The target was a DUF4406 domain-containing protein from Treponema pectinovorum.

Target sequence: MKIYIAGKISGNPCYKDDFNLAEKELTALGHSVMNPAWLKDGREFSWKDYMTASRGMQEVCDAVFFIEGWQTSKGAQKEFVFAVESEQKIFFNIHEVPQCTPNEKTAG

Starting nanobody (VHH), numbered sequentially along the chain: EVQLVESGGGLVQAGGSLRLSCAASGFAASKRSMYWYRQAPGKEREWVAAILRDGTTFYADSVKGRFTISRDNSKNTVYLQMNSLKPEDTAVYYCNVVRLLRGGDLRYYWGQGTQVTVSS

Backbone model:
């Protein structure tokens, strides 16, 4: 699957570690990942600019993986609503995520 | 046309309970995910709870364990049972449904809101 990672960024000084760990775990299960922590800080970019860019990352995915603590983040709450309304699969911990099987991925 | 009418708000002491109702018209509440939001004075509107089409429920961390969202399909109505209320729950509560538009944009439909005031 293509999986977008969502979670709390603002007010979380360790967010890059959390997001990159999630990417590592999901990649180990054979999935492709869109990780908004790849986006570098630019002093002229607003929170809205980053939400716009990350929406494109989310839109191309089949599923969203929510890092623990996401419920306190307004950005992650918006990503949750989009995931629900666009019928993306939703995961809250790594144990819920299936391994990417060769038959499903290699059907092409 | 989509219409949402909230009711059940009021003044309640801390530790008390209220049940909010959202009467929906112009669509079947059983066929849409529905949401509760709230807005305290001087703050942005924030998500509170969701009930999905399949009945699965989700809650903001600040209300988890205290609030319960539910749906009565026979009345086309969504409820928010609020227990163990705290002064920080004071807000206008809004019922909401969302439509995914062509192109990936979301359109939000809001009711008029119902005031909940929790006194200490």
């Amino acid at each position: 699957m293509k999986i977008y990672i969502a979670g709390k960024i603002s007010g979380n000084p360790c967010y890059k570690d959390d997001f990159n760990l999630a990417e590592k775990e999901l990649t180990a299960l054979g999935h492709s990942v869109m990780n908004p922590a790849w986006l570098k800080d630019g002093r002229e970019f607003s929170w809205k600019d980053y939400m716009t860019a990350s929406r494109g990352m989310q839109e191309v995915c089949d599923a969203v993986f929510f890092i623990e603590g996401w419920q306190t983040s307004k950005g992650a709450q918006k990503e949750f609503v989009f995931a629900v309304e666009s019928e993306q699969k939703i995961f809250f911990n790594i144990h819920e995520v299936p391994q990417c099987t060769p038959n499903e991925k290699t059907a092409g | 046309e989509v219409q949402l009418v909230e009711s059940g708000g009021g003044l309640v002491q801390a530790g008390g309970s209220l049940r909010l109702s959202c009467a929906a018209s112009g669509f079947a509440a059983s066929k849409r995910s529905m949401y509760w939001y709230r807005q305290a004075p001087g703050k942005e509107r924030e998500w509170v709870a969701a009930i999905l089409r399949d009945g699965t429920t989700f809650y903001a961390d600040s209300v988890k364990g205290r609030f319960t969202i539910s749906r009565d399909n026979s009345k086309n109505t969504v409820y928010l049972q609020m227990n163990s209320l705290k002064p920080e729950d004071t807000a206008v509560y809004y019922c909401n449904v969302v439509r995914l538009l062509r192109g990936g944009d979301l359109r939000y439909y809001w009711g008029q809101g119902t005031q909940v005031t929790v006194s200490s």

All structures and binding effects described here were predicted by computation, and none was measured in a lab.

The first mutant was F58I/Y59F, in the binder's CDR2. F58 lay against the target's F80 and F92, while Y59 made no lasting contact. Predicted engagement of the target was about the same, so the starting design remained the running best. I58 reached both phenylalanines, F59 stayed off the target, and the binder's Y108 lost its contact with target V81. Position 58 apparently could serve this hydrophobic patch without an aromatic ring.

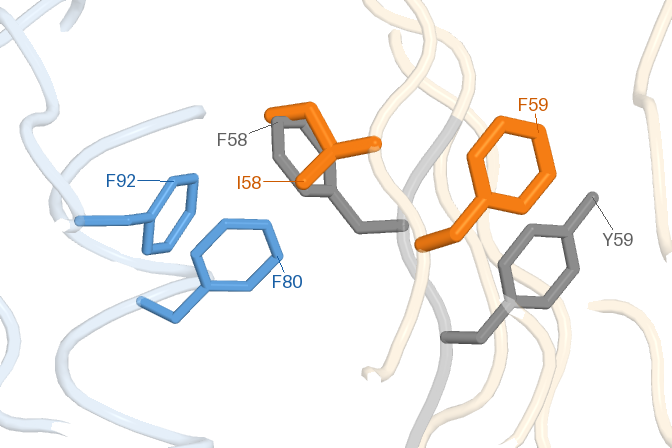
F58I/Y59F near target F80 and F92, with old side chains in gray, new ones in orange and target residues in blue. Dashes in these pictures mark polar contacts in a single prediction; the text follows the consensus of the predictions, so the two can differ.

F58I/Y108R paired the same isoleucine with a mutation in CDR3, where Y108 rested on target V81. The change seemed to hurt predicted binding, and it was dropped. I58 touched target W70 as well as F80 and F92, but R108 only grazed V81. Elsewhere, binder D61 met target Q71, and binder L100 lost target E85. Since F58I had been tolerated before, the likelier culprit was the arginine, a poor partner for a valine.

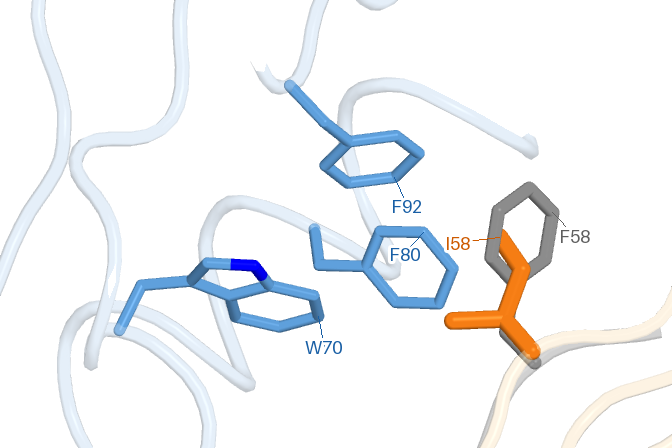
F58I with target W70, F80 and F92.

Y35N/R53K altered two polar interactions. Y35 in CDR1 sat on target V81 and hydrogen-bonded to E85, and R53 in CDR2 formed a salt bridge with target E87. Predicted affinity fell sharply, and the mutant could not be placed reliably on the target. Asparagine lacks tyrosine's reach and ring, and lysine keeps the charge but offers fewer hydrogen bonds than arginine. Either could have mattered.

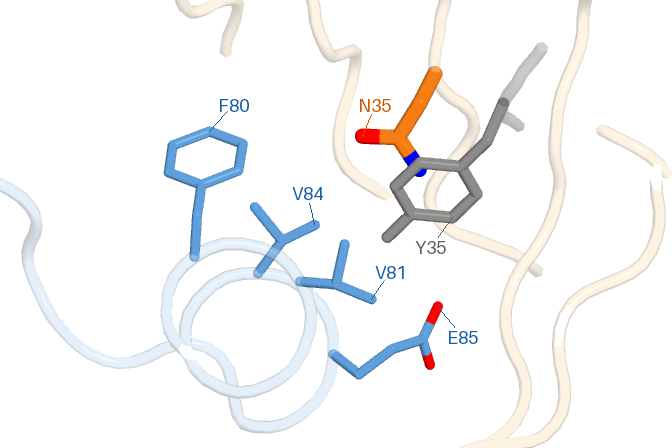
Y35N with target F80, V81, V84 and E85.

L52E/V98L changed two aliphatic residues: L52 in CDR2 touched target V84, and V98 in CDR3 touched target V81 and E85. Bearing these substitutions, the binder was predicted to bind far less strongly, and no credible complex emerged. Glutamate would have put a charge against a valine and near the acidic E85 and E87, while leucine may have been too large at 98. The two effects could not be separated.

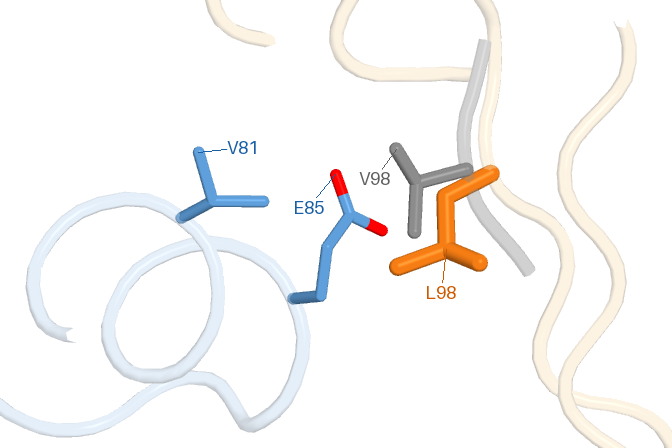
V98L overlaid on the earlier complex, with target V81 and E85.

L106I/Y108K was confined to CDR3, where L106 covered target V81 and F82 and Y108 also met V81. Modelled engagement waned, so the starting design was kept. I106 retained both of leucine's partners, whereas K108 found no stable contact. That suggested a cost from replacing the tyrosine with a charged chain, although isoleucine might also have fitted less well.

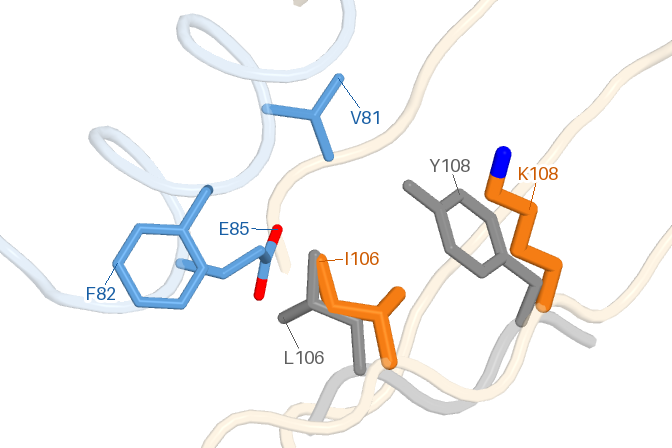
L106I/Y108K with target V81, F82 and E85.

In S33P/L106N, the CDR1 serine being replaced had only brushed target V84 and E85, while L106 had lain on V81 and F82. The change appeared to hurt in the prediction. P33 sat more firmly on V84 and E85, but N106 made only glancing contact with target R55, K78 and V81, and binder L100 lost target S86. A small polar amide was probably poor cover for the hydrophobic V81/F82 surface, though proline could also have strained CDR1.

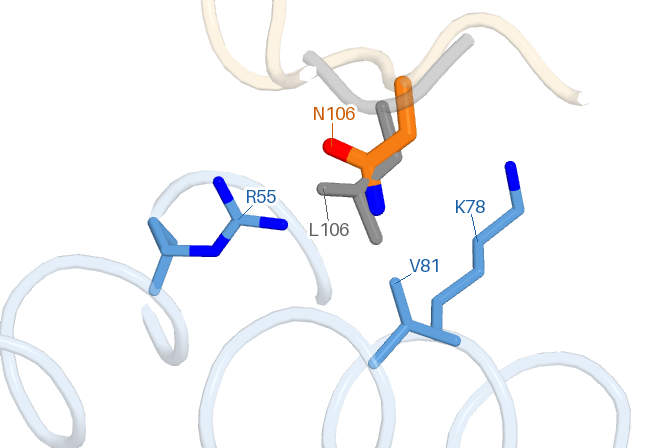
L106N with target R55, K78 and V81, the old binder overlaid on the new pose.

S33K was a single mutation of that same serine at the edge of target V84 and E85. Computed affinity was greatly reduced, with no dependable binding pose. A lysine might have looked attractive so near the target's E85 and E87, but the compact serine and proline had both allowed a complex to form. The likely explanation was too little room for a long, charged side chain.

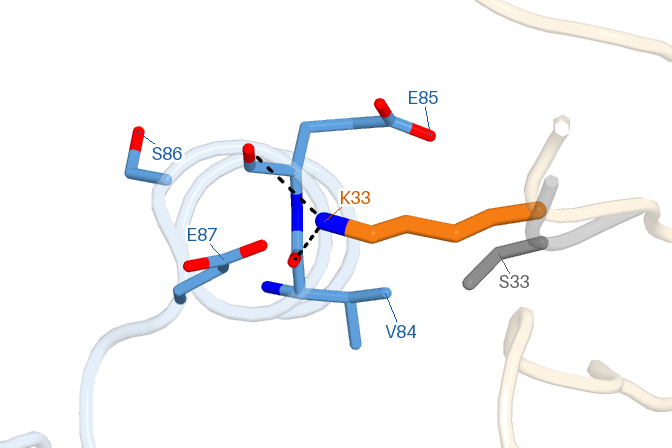
S33K with target V84, E85, S86 and E87.

R99E/Y108K reversed the charge of CDR3 residue R99, which had no regular target partner, and again replaced the tyrosine on target V81. With these substitutions, the binder was expected to bind less strongly. It adopted a different pose, in which K108 touched target V84, hydrogen-bonded to its backbone and formed a salt bridge with E87. E99 made no lasting contact. The new polar bonds presumably did not make up for leaving the original arrangement.

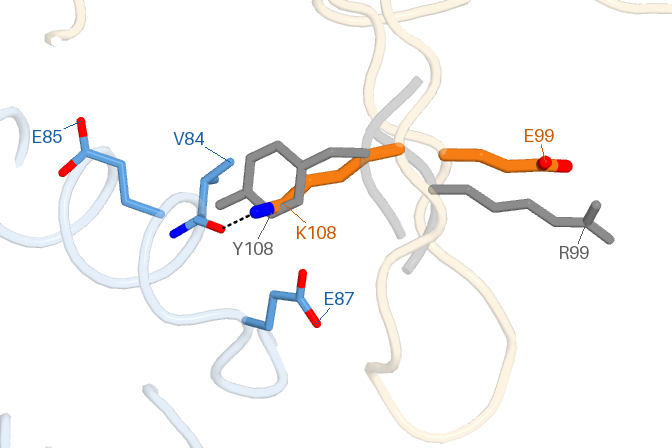
R99E/Y108K with target V84, E85 and E87, the old binder overlaid on the new pose.

Y35R/Y108M replaced both tyrosines that touched target V81, including the one hydrogen-bonded to E85. Predicted engagement dropped steeply, and the binder had no convincing position on the target. Arginine could in principle pair with E85, but it would also bring a charge onto a hydrophobic surface. Both mutants lacking Y35 had now lost a reliable pose, which cast suspicion on that position, although each carried a second mutation.

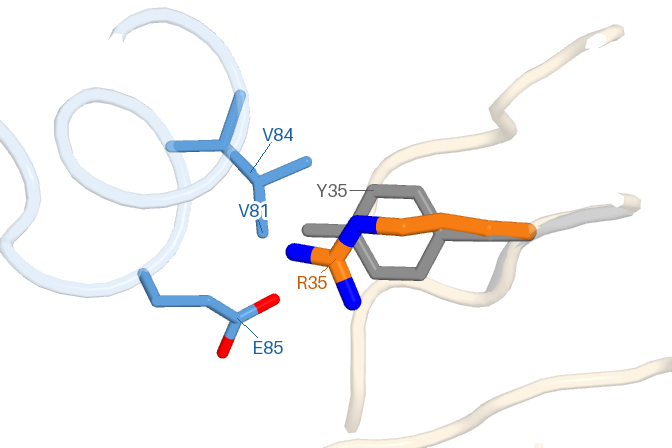
Y35R overlaid on the earlier complex, with target V81, V84 and E85.

F58L revisited the CDR2 residue lying on target F80 and F92, this time alone. The change seemed to help predicted binding, and this mutant became the running best. L58 had the same partners as the phenylalanine, so the contacts did not explain the gain. Leucine may simply have fitted against the two rings better than either a rigid aromatic or the beta-branched isoleucine.

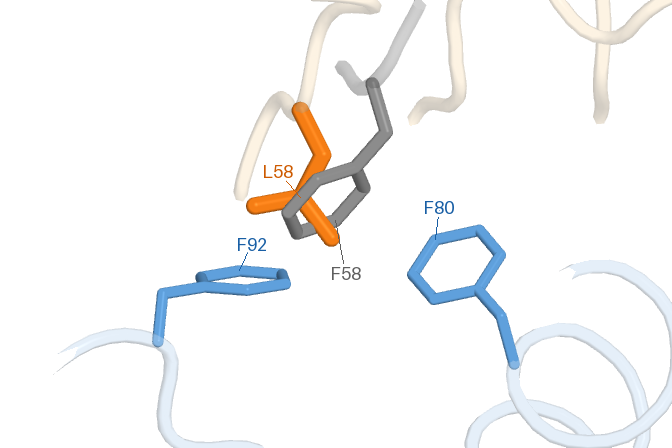
F58L with target F80 and F92.

On that background, G104W/L106F enlarged two CDR3 residues. G104 had only skimmed target R55 and F82, and L106 touched V81, F82 and E85. Predicted affinity improved, and both mutations entered the running best. W104 spread over target M51, R55, K78, E79 and F82 and hydrogen-bonded to the M51 backbone, while F106 lay on K78, V81 and F82. The backbone of binder G103 bonded to target R55 and binder W47 reached target F92, although Y35 and Y108 both lost V81. Extra aromatic coverage around target F82 was a plausible cause, but neither mutation could be credited individually.

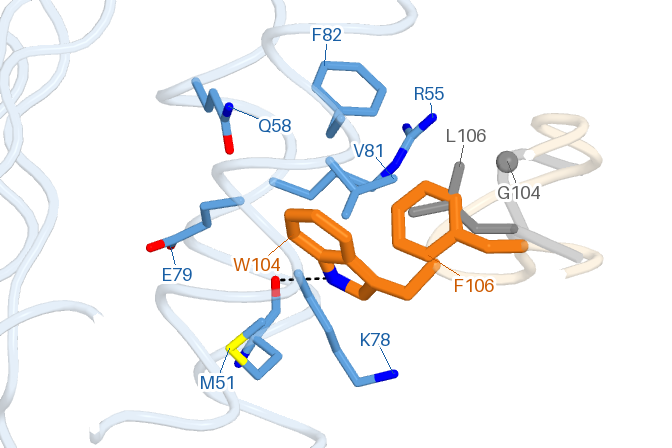
G104W/L106F with target M51, R55, K78, V81, F82 and neighbors, the old binder overlaid on the new pose.

Y35F/W104Q removed the hydroxyl from Y35, which now sat on target F80 and V84 and still bonded to E85, and replaced the tryptophan lying between target M51 and F82. Bearing these substitutions, the binder was predicted to bind much less strongly, and they were discarded. F35 kept F80 and V84 but could not make the hydrogen bond, and binder R32 paired with E85 instead. Q104 touched target E59 and bonded to R55 through its backbone, while binder L100, G103 and F106 lost their respective contacts with target F82, R55 and K78. The missing hydroxyl was a reasonable suspect, since it could leave E85 poorly satisfied beside a nonpolar ring, but the CDR3 rearrangement may have contributed.

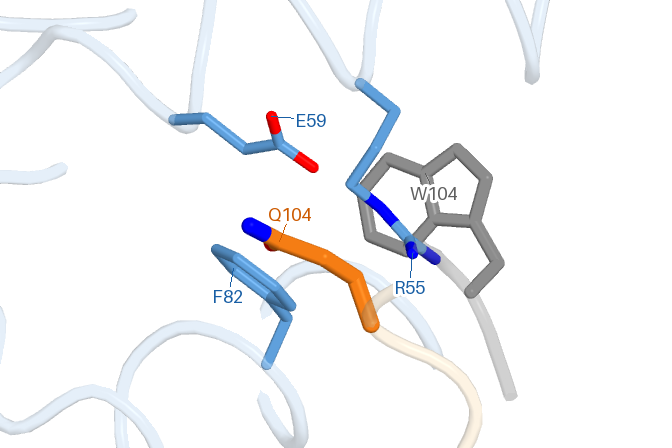
W104Q with target R55, E59 and F82, the old binder overlaid on the new pose.

Y59F/W104G altered a CDR2 tyrosine that just grazed target F92 and returned position 104 to glycine, removing the tryptophan that covered target M51, R55, K78, E79 and F82. Modelled engagement intensified, making this the running best, with F58L and L106F retained. F59 still only grazed F92, and G104 only brushed R55. Binder Y35 regained target V81, and in the framework Y37 met target Q77 and E44 formed a salt bridge with target K8. Binder R53, L100 and G103 gave up some contact. The tryptophan's broad footprint was evidently dispensable, and removing it may have let the rest of the binder seat better, although Y59F could have played a part.

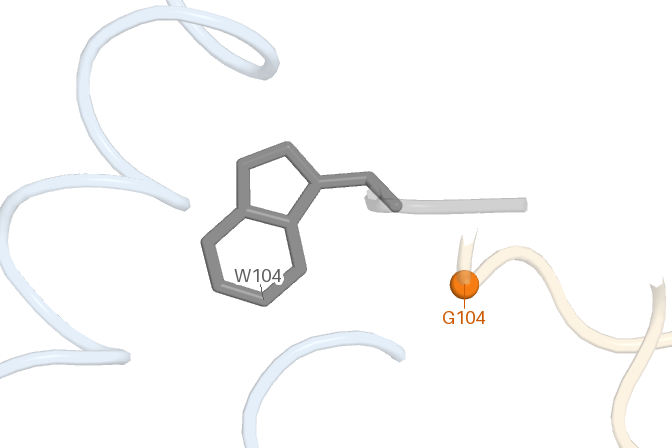
W104G, with the old binder overlaid on the new pose and no target residue near enough to be drawn.

L52F/F106Y enlarged the leucine on target V84 and added a hydroxyl to the phenylalanine on target V81, F82 and E85. The change seemed to hurt predicted binding badly, and it was not kept. Neither new residue held a stable contact. Binder Y35 also lost V84 and its hydrogen bond to E85, and binder E46 lost target Q71. Added bulk at either site may have pushed the binder away from the target helix carrying V81 to E85.

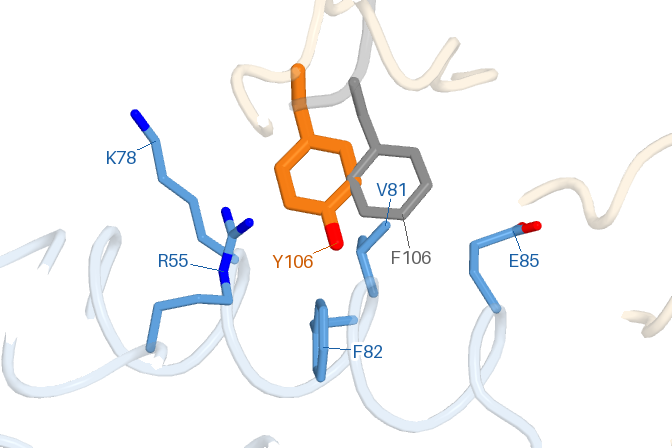
F106Y with target R55, K78, V81, F82 and E85.

R32M/A50E changed a CDR1 arginine with no persistent contact and the small CDR2 alanine that sat against target F80. Predicted affinity was sharply reduced, and no trustworthy pose was found. Burying a larger, charged glutamate against a phenylalanine ring was the more obvious problem, though R32M was not tested separately.

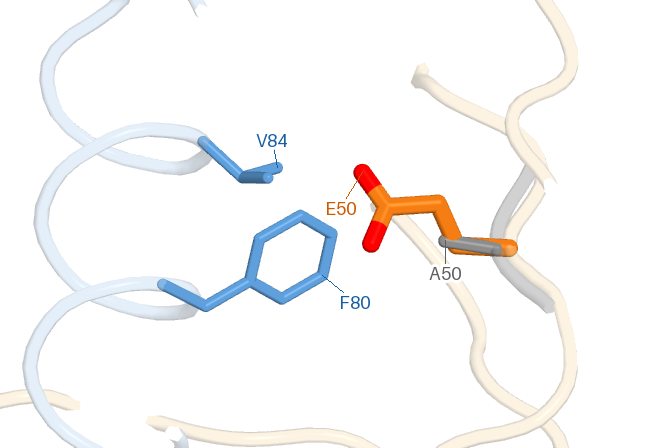
A50E overlaid on the earlier complex, with target F80 and V84.

A50Y/F106Y put tyrosines in place of that alanine on target F80 and the phenylalanine on target V81, F82 and E85. With both in place, the binder was expected to bind far less strongly, and again it could not be positioned with confidence. Position 50 probably had little spare room, which would fit both glutamate and tyrosine. However, F106Y had now appeared in two heavily penalized mutants, so its hydroxyl was equally suspect.

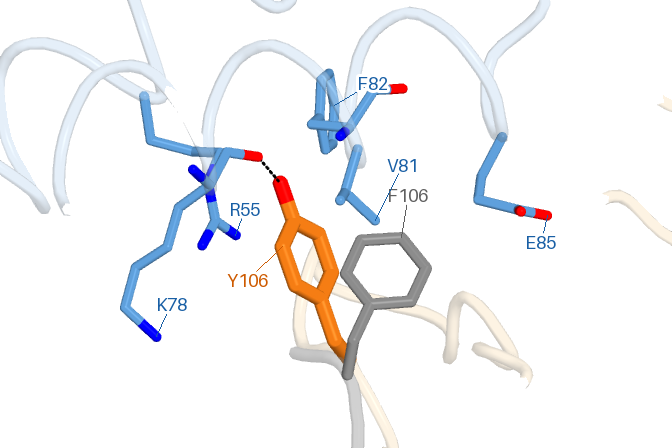
F106Y among target R55, K78, V81, F82 and E85.

R53H/Y108D replaced the arginine that by now formed salt bridges with both target E85 and E87, along with the tyrosine on target V81. Predicted engagement waned, leaving the running best unchanged. H53 only brushed E87, and D108 made no lasting contact. Histidine is shorter and mostly neutral, so it was unlikely to replace those salt bridges, and aspartate offered little to a valine.

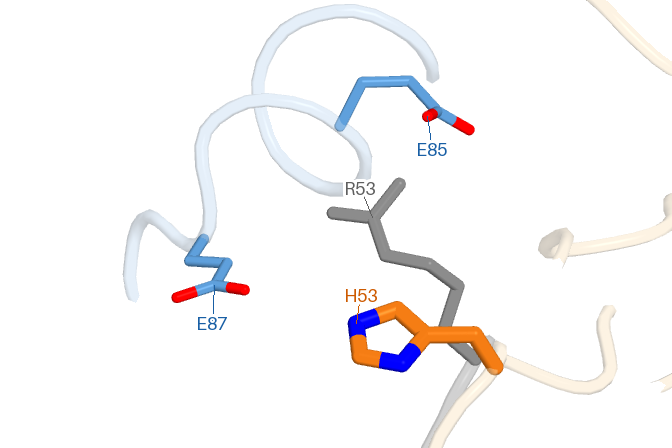
R53H with target E85 and E87.

The best design overall carried F58L/Y59F/L106F, with the original glycine at 104. It was predicted to bind far better than the starting nanobody, and its interface was modelled with confidence.

Final sequence: EVQLVESGGGLVQAGGSLRLSCAASGFAASKRSMYWYRQAPGKEREWVAAILRDGTTLFADSVKGRFTISRDNSKNTVYLQMNSLKPEDTAVYYCNVVRLLRGGDFRYYWGQGTQVTVSS

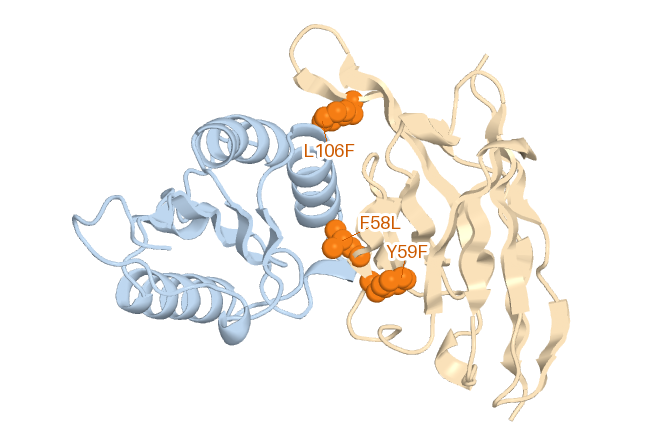
The final complex, with the target in pale blue, the binder in pale orange and side chains that differ from the start as orange spheres.

For this target, the predictions favored close hydrophobic cover of the helix face formed by F80, V81, F82 and V84, with polar partners for E85 and E87 at its end. On the binder, that meant a tyrosine at 35, whose ring lay on the hydrophobic face while its hydroxyl bonded to E85, and an arginine at 53 to reach both glutamates. Around them, the favored residues were a small alanine at 50 and a leucine at 58 against target F80, a leucine at 52 on V84, a valine at 98 on V81 and E85, and a phenylalanine at 106 over V81 and F82. The binder's framework extended the interface, with W47 on target W70, F80 and F92, E44 paired with K8, and Y37, R45 and E46 along Q71, T72 and Q77.

The predictions argued against a long, charged residue at binder position 33, charge or added bulk at 50 and 52, polar groups at 106, and charged replacements for Y108. They also gave no reason to keep a large residue at 104, where glycine served well despite hardly touching the target. Only F58L and S33K were tested alone, so the other preferences were inferred from paired mutations and remained less certain.